The target is the Lj965 prophage repressor from Lactobacillus pasteurii.

Target sequence: MIDLSNKRNRERLIEYLLNFAFENGIGFIMVKVGLDDPSASYPDTRMMVINTNLSDPNELPFIIAHEIAHLMLKHSRLDFDSSPINGLRTDSNADRYALKMFLEYCKINDFCFDTWFKFAEVFCIPKRCYYLLENYFRMVG

Starting minibinder sequence: NRVEELREELRELYEEMVELLKEYKSAMEEGDDEELEEVQEEFVEVLEEYFEIYSELKKELKKEQ

The two are predicted to dock like this:
């Protein structure tokens, strides 16, 4: 019932994330560029640019949360100067922050999960984050 | 060399994108919907060029492996 393959569920989560961004002074632009071209955050302007042209639209909420995380964590100009826009975006700190945003969404809405695997399936969490999610569920379980 | 040329082009495109985002914010504050649309269109053009140059850079770097 809450998985993101249901467009209404996906839209509710995106709305939550964009409201979170607004409350924290983060602006955004939605664009359609190349298929799966990376989204990006621009610290100098505190804006994110989200590419909605995705092979899997269910990934959009986590992509948004990841970009918000970069701006909340104020990732340094060094991270941007040494790589292309998204080359430094594999930073696990941003992924941890994005996961915490999803967990807070679950807390607010009384969504409970027995296993990290079920959480990851419902919210289309990228495989690169599975170790973070497994660690979190071990600590709270 | 070619790698340095591509890196410089990416830096210039990045700076252009930052300036367009500043213009976008100003247009939002003024409620100028026509300017918002124009700036977003220009931003998308620059972003697409950025990805094209980035793709070329990746190819050049693989030649050095």
């Amino acid at each position: 019932m809450i998985d993101l393959s249901n467009k209404r569920n996906r839209e509710r989560l995106i709305e939550y994330l964009l409201n979170f961004a607004f409350e924290n002074g983060i602006g955004f632009i939605m664009v359609k560029v190349g298929l799966d071209d990376p989204s990006a955050s621009y610290p100098d302007t505190r804006m994110m640019v989200i590419n909605t042209n995705l092979s899997d639209p269910n990934e959009l909420p986590f992509i948004i949360a990841h970009e918000i995380a970069h701006l909340m964590l104020k990732h340094s100009r060094l991270d941007f100067d040494s790589s292309p826009i998204n080359g430094l975006r594999t930073d696990s700190n941003a992924d941890r922050y994005a996961l915490k945003m999803f967990l807070e969404y679950c807390k607010i809405n009384d969504f409970c999960f027995d296993t990290w695997f079920k959480f990851a399936e419902v919210f289309c969490i990228p495989k690169r984050c599975y170790y973070l999610l497994e660690n979190y569920f071990r600590m709270v379980g | 060399n070619r790698v340095e040329e591509l890196r410089e082009e990416l830096r210039e495109l990045y700076e252009e994108m930052v300036e367009l985002l500043k213009e976008y914010k100003s247009a939002m504050e003024e409620g100028d919907d026509e300017e918002l649309e124009e700036v977003q269109e220009e931003f998308v053009e620059v972003l697409e060029e950025y990805f094209e140059i980035y793709s070329e850079l990746k190819k050049e770097l693989k030649k050095e492996q």

All structures and changes in binding described here are computational predictions rather than measurements.

## Variant 1

The edit Lys25Gln, in the binder's first helix, replaces a lysine that hydrogen-bonds to the backbone of target Thr45 and rests against target Met47. As a result, predicted affinity increases, and this variant becomes the parent sequence for subsequent edits. Glutamine keeps both contacts, so the gain may reflect a neutral amide being easier to shield from water than a charged amine.

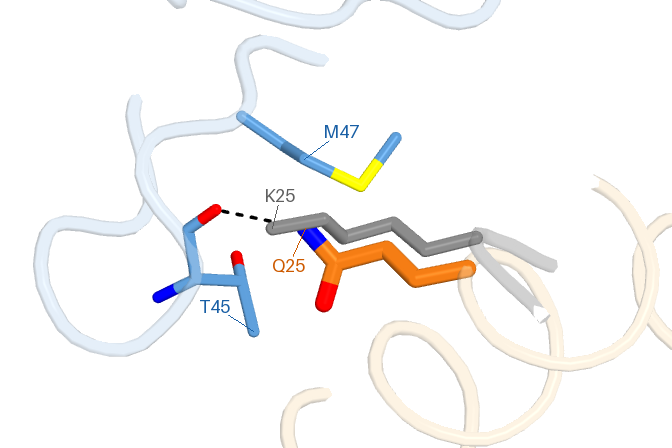
Lys25Gln, with the old side chain in gray, the new one in orange, and target Thr45 and Met47 in blue. Throughout, dashed lines are the polar contacts of just the one model drawn; the text follows the consensus of the predictions, so the two can differ.

## Variant 2

Glu23Gln neutralizes a first-helix residue with no stable target contact. It probably makes no difference to modelled binding and is not retained. The glutamine is likewise uninvolved in the interface.

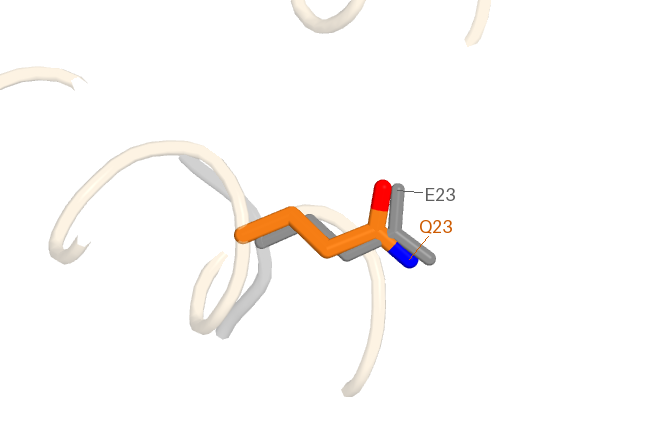
Glu23Gln, with no target residue near enough to be shown.

## Variant 3

In Leu10Tyr/Gln40Trp/Tyr54Met, only binder Gln40, on the second helix, starts with consistent contacts, touching target Ile29 and hydrogen-bonding to the backbone of target Met30. The binder ends up with far worse predicted binding, and the edits are discarded. No reliable binding orientation emerges. Tryptophan may be too bulky here, although its effect cannot be separated from the others.

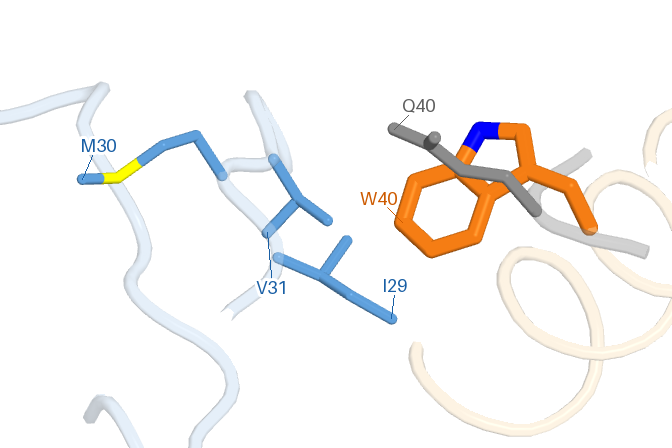
Gln40Trp beside target Ile29, Met30 and Val31.

## Variant 4

Arg11Tyr/Val18Asn/Gln25Thr alters the first helix. Binder Arg11 has no stable contact, Val18 grazes target Tyr42, Asp44 and Thr45, and binder Gln25 engages target Thr45 and Met47. As a result of these edits, predicted affinity decreases, and the parent sequence stands.

The new tyrosine only brushes target Pro84, and the asparagine remains peripheral. Threonine still meets target Met47 but loses the backbone hydrogen bond to Thr45, so its shorter reach is a plausible contributor.

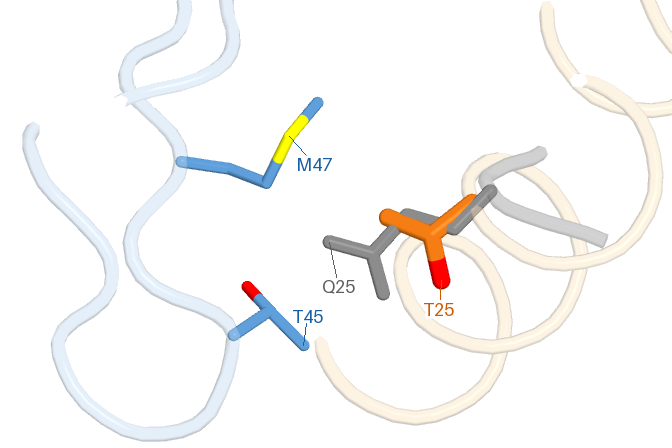
Gln25Thr with target Thr45 and Met47.

## Variant 5

Leu21Val shortens a first-helix side chain nestled among target Tyr42, Thr45 and Met47. The edit is predicted to impair binding severely and is rejected. The binder adopts a different orientation, with the valine against target Phe28 and Met30. This suggests that hydrophobicity alone is insufficient, and that the original site needs leucine's length and shape.

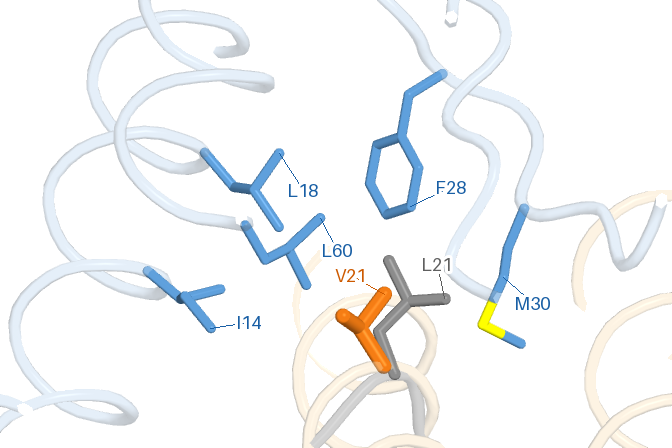
Leu21Val, with the previous binder superimposed on the new orientation, near target Ile14, Leu18, Phe28, Met30 and Leu60.

## Variant 6

Arg7Phe/Arg11Tyr/Phe43His replaces two arginines lacking stable contacts and a second-helix phenylalanine that lies against target Tyr42 and Val49. The binder ends up binding far worse in the model, and none of the edits is kept. The complex cannot be placed with confidence. A smaller, more polar histidine may suit this hydrophobic patch poorly, though the arginine replacements could also matter.

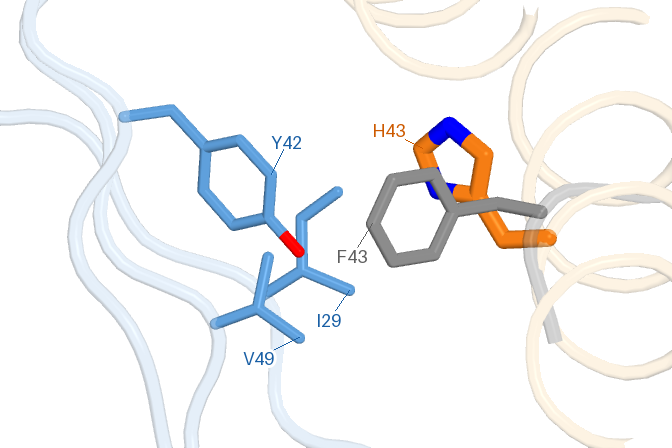
Phe43His, overlaid on the earlier design's orientation, with target Ile29, Tyr42 and Val49.

## Variant 7

Tyr50Phe removes the hydroxyl from a second-helix residue touching target Ile85. Predicted affinity holds, and the parent sequence keeps tyrosine. Phenylalanine makes no persistent contact, which implies that the interaction with target Ile85 contributes little.

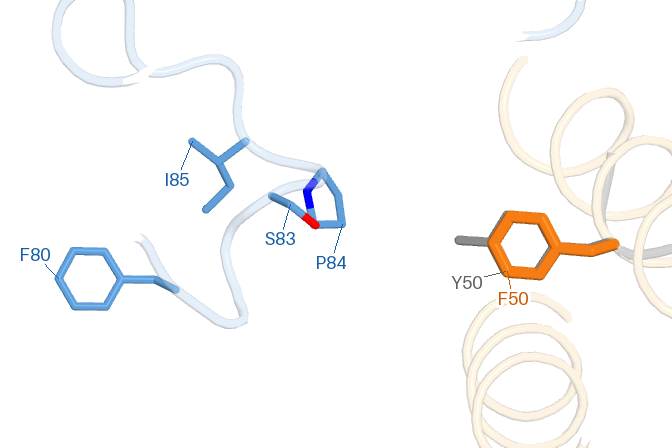
Tyr50Phe near target Phe80, Ser83, Pro84 and Ile85.

## Variant 8

Met17Glu/Lys22Arg/Phe51Asn spans both helices. The methionine lies against target Tyr42, the lysine skims target Thr45, and the phenylalanine covers target Asp37 and Pro38. The combination probably improves modelled binding, and all three edits enter the parent sequence.

Binder Glu17 preserves the packing against target Tyr42 and adds a hydrogen bond to it. Binder Asn51 hydrogen-bonds to target Asp37, while the arginine lightly touches target Asp44 and Thr45. The new polar bonds may outweigh the packing lost between binder Leu47 and target Val33, and between binder Tyr50 and target Ile85, but no single edit can be credited.

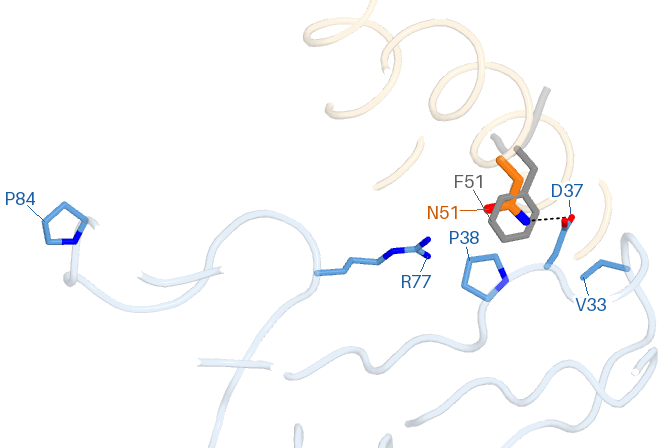
Phe51Asn among target Val33, Asp37, Pro38, Arg77 and Pro84.

## Variant 9

Tyr14Met/Leu21Phe/Gln40Val changes a tyrosine touching target Tyr42 and Leu78, the leucine among target Tyr42, Thr45 and Met47, and the glutamine at target Ile29 and Met30. The binder ends up with much weaker predicted binding, so the edits are dropped. With no dependable structure, the cause is uncertain. Phenylalanine may crowd the leucine's site, and a valine side chain cannot form hydrogen bonds as glutamine does.

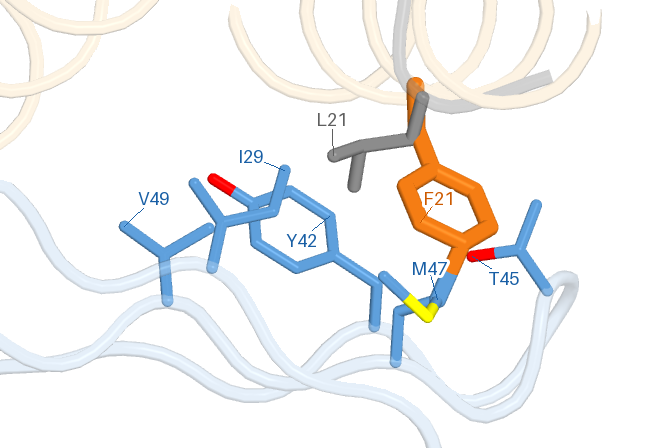
Leu21Phe with target Ile29, Tyr42, Thr45, Met47 and Val49.

## Variant 10

Glu17Arg/Leu21Gln/Gln25Glu affects successive turns of the first helix, which together cover target Tyr42, Thr45 and Met47 and hydrogen-bond to the first two. As a result, computed affinity decreases sharply, and the parent sequence is unchanged. The model finds no convincing arrangement. Making the central leucine polar while changing the charge on both sides plausibly disrupts this whole patch.

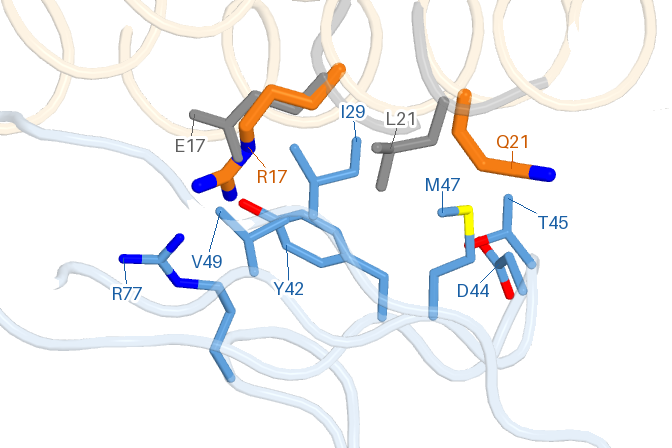
Leu21Gln and Glu17Arg, overlaid on the earlier design's orientation, near target residues including Tyr42, Thr45, Met47 and Arg77.

## Variant 11

In Glu17Gln/Val18Thr/Val44Ile, the glutamate is bonded to target Tyr42, binder Val18 borders target Tyr42, Asp44 and Thr45, and binder Val44 meets target Val31. These edits are expected to impair binding and are not adopted.

Each replacement keeps its predecessor's contacts, and binder Leu47 regains target Val33, so the contacts do not explain the decline. Loss of negative charge near target Arg77 is one possibility.

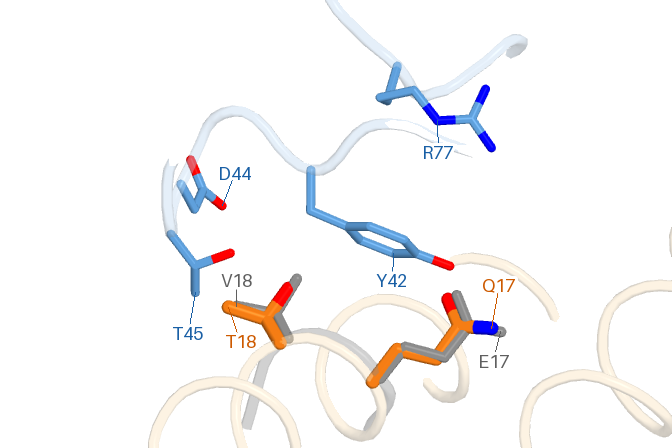
Glu17Gln and Val18Thr with target Tyr42, Asp44, Thr45 and Arg77.

## Variant 12

Phe43Tyr adds a hydroxyl to the ring lying against target Tyr42 and Val49. The binder ends up binding worse in the prediction, and phenylalanine stays. Tyrosine retains the packing and hydrogen-bonds to target Tyr42, while binder Val18 settles against target Asp44. Burying the hydroxyl may cost more than its new bond returns, consistent with a preference for a nonpolar ring.

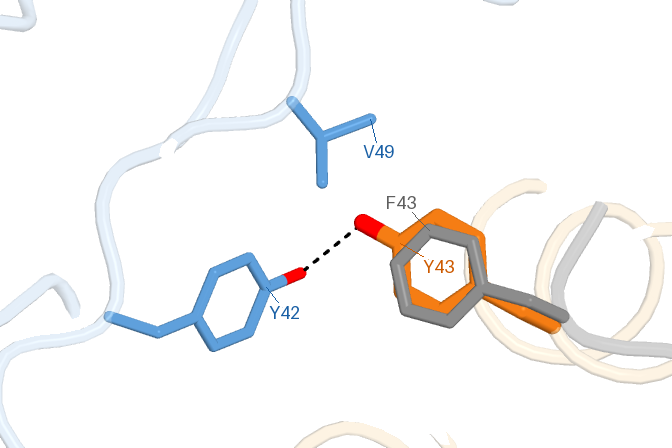
Phe43Tyr against target Tyr42 and Val49.

## Variant 13

Glu48Gln removes the charge from a second-helix residue resting on target Val33. As a result, predicted affinity decreases, and the edit is set aside. Glutamine keeps that contact and binder Val18 gains one with target Asp44, so packing offers no explanation. A longer-range attraction to nearby target Lys32 may be lost.

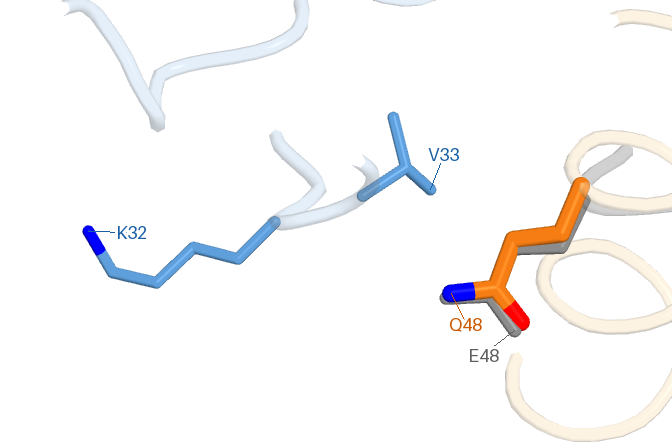
Glu48Gln beside target Lys32 and Val33.

## Variant 14

Leu10Ser/Val18Phe/Arg22Ile changes residues with only glancing contacts: the leucine with target Leu78, the valine with target Tyr42, Asp44 and Thr45, and the arginine with the latter two. The combination is predicted to impair binding greatly and is discarded. No trustworthy complex is obtained. Phenylalanine might clash with the target loop, or serine might destabilize the binder's helix.

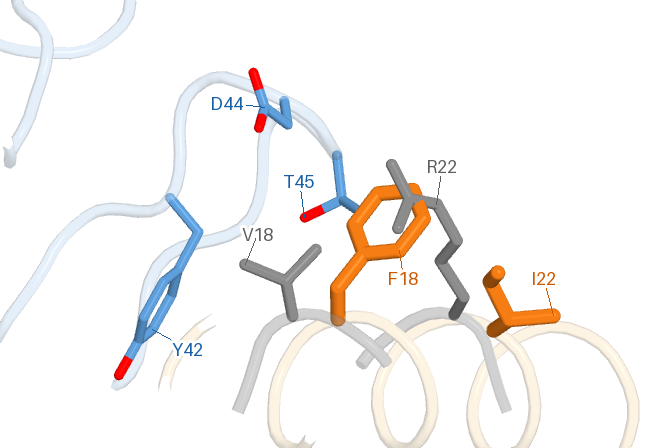
Val18Phe and Arg22Ile near target Tyr42, Asp44 and Thr45.

## Variant 15

Tyr24Arg replaces a first-helix ring that spans target Ile29 and Met47. The binder ends up with far poorer computed binding, and tyrosine is retained. Arginine still reaches target Ile29, but both it and binder Gln25 lose their packing against target Met47. A flexible, charged side chain seems a poor substitute for an aromatic face on this hydrophobic surface.

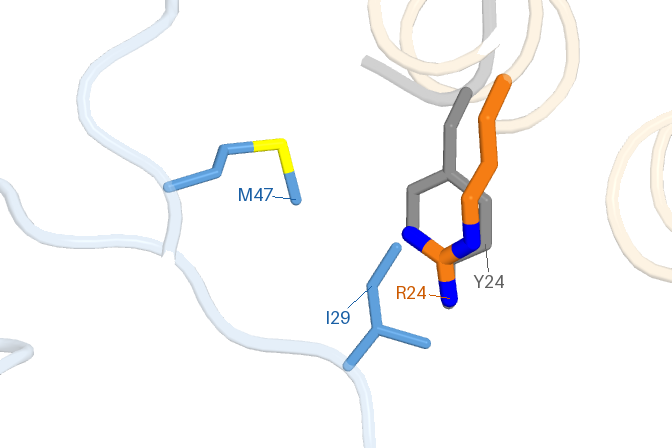
Tyr24Arg with target Ile29 and Met47.

## Variant 16

Tyr14Val/Glu48Trp/Tyr50Phe replaces residues that contact, respectively, target Tyr42 and Leu78, target Val33, and target Leu78. Predicted affinity holds, and the parent sequence remains as it is.

The valine now touches target Arg77 and Leu78, the tryptophan target Val33 and Gly34, and the phenylalanine target Arg77 and Phe80. Binder Val18 and Leu47 gain packing on target Asp44 and Val33, respectively, while binder Tyr24 loses target Met47. Gains and losses may cancel, with tryptophan's broader surface perhaps offsetting the missing charge.

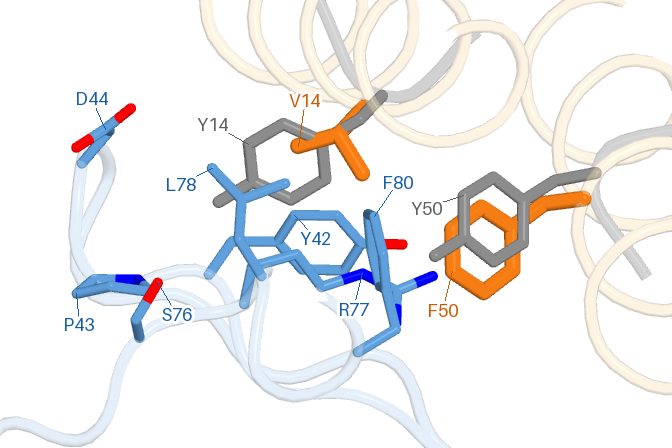
Tyr14Val and Tyr50Phe near target residues including Tyr42, Arg77, Leu78 and Phe80.

## Variant 17

Leu47Phe enlarges a second-helix residue that only just reaches target Val31, Val33, Tyr42 and Val49. The edit probably improves modelled binding and is carried forward. The ring fits against target Val33, Ala40, Tyr42, Val49 and Arg77, apparently occupying a largely hydrophobic hollow that leucine underfills.

Binder Tyr14, Val18 and Asn51 also gain packing against target Ser76, Asp44 and Pro38, respectively. The closer fit seems to outweigh the loss of hydrogen bonds from binder Gln40 to target Met30 and from binder Asn51 to target Asp37.

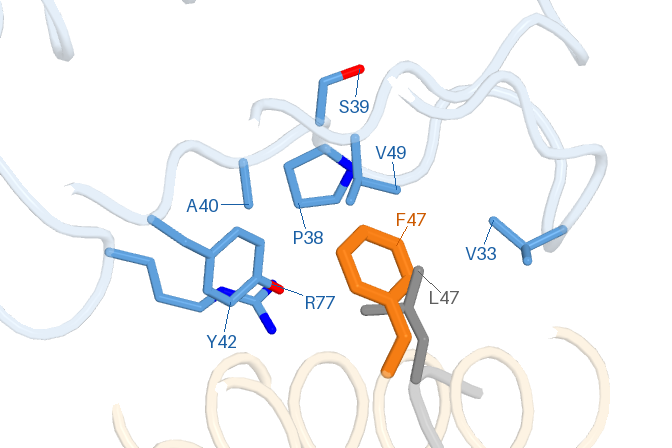
Leu47Phe among target residues including Val33, Ala40, Tyr42, Val49 and Arg77.

## The resulting design

Variant 17 is the best design overall. It carries Met17Glu/Lys22Arg/Lys25Gln/Leu47Phe/Phe51Asn, has a confidently modelled interface, and is predicted to bind far better than the starting design.

Final sequence: NRVEELREELRELYEEEVELLREYQSAMEEGDDEELEEVQEEFVEVFEEYNEIYSELKKELKKEQ

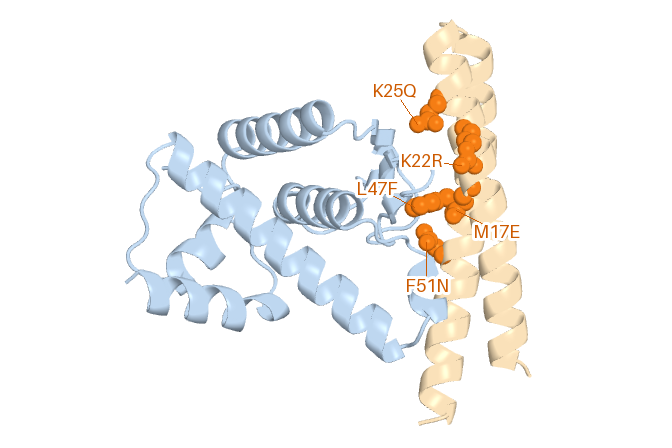
The final complex, with the target in pale blue, the binder in pale orange, and side chains that differ from the start as orange spheres.

The predictions favor a closely fitted hydrophobic core over target Ile29, Val33, Tyr42, Met47 and Val49. On the binder, this means leucine at position 21, an aromatic ring at 24, and phenylalanine at 43 and 47, each supported by a single-edit comparison. Binder Tyr14, Gln40 and Val44 extend this packing, although their individual contributions are not isolated.

Around the core, the predictions favor polar residues matched to the target. Binder Gln25 reaches the backbone of target Thr45, and glutamate is preferred to glutamine at binder position 48. In the final model, binder Glu17 hydrogen-bonds to target Tyr42 and forms a salt bridge with target Arg77, which also hydrogen-bonds with binder Tyr50 and Asn51. Binder Arg7 and Arg11, initially without stable contacts, pair with target Asp81.

The binder changes most clearly disfavored are shortening Leu21 to valine, exchanging Tyr24 for arginine, adding a hydroxyl to Phe43, and converting Glu48 to its amide. Within the core, filling space with a nonpolar side chain of suitable shape appears to do more for predicted binding than adding a hydrogen bond.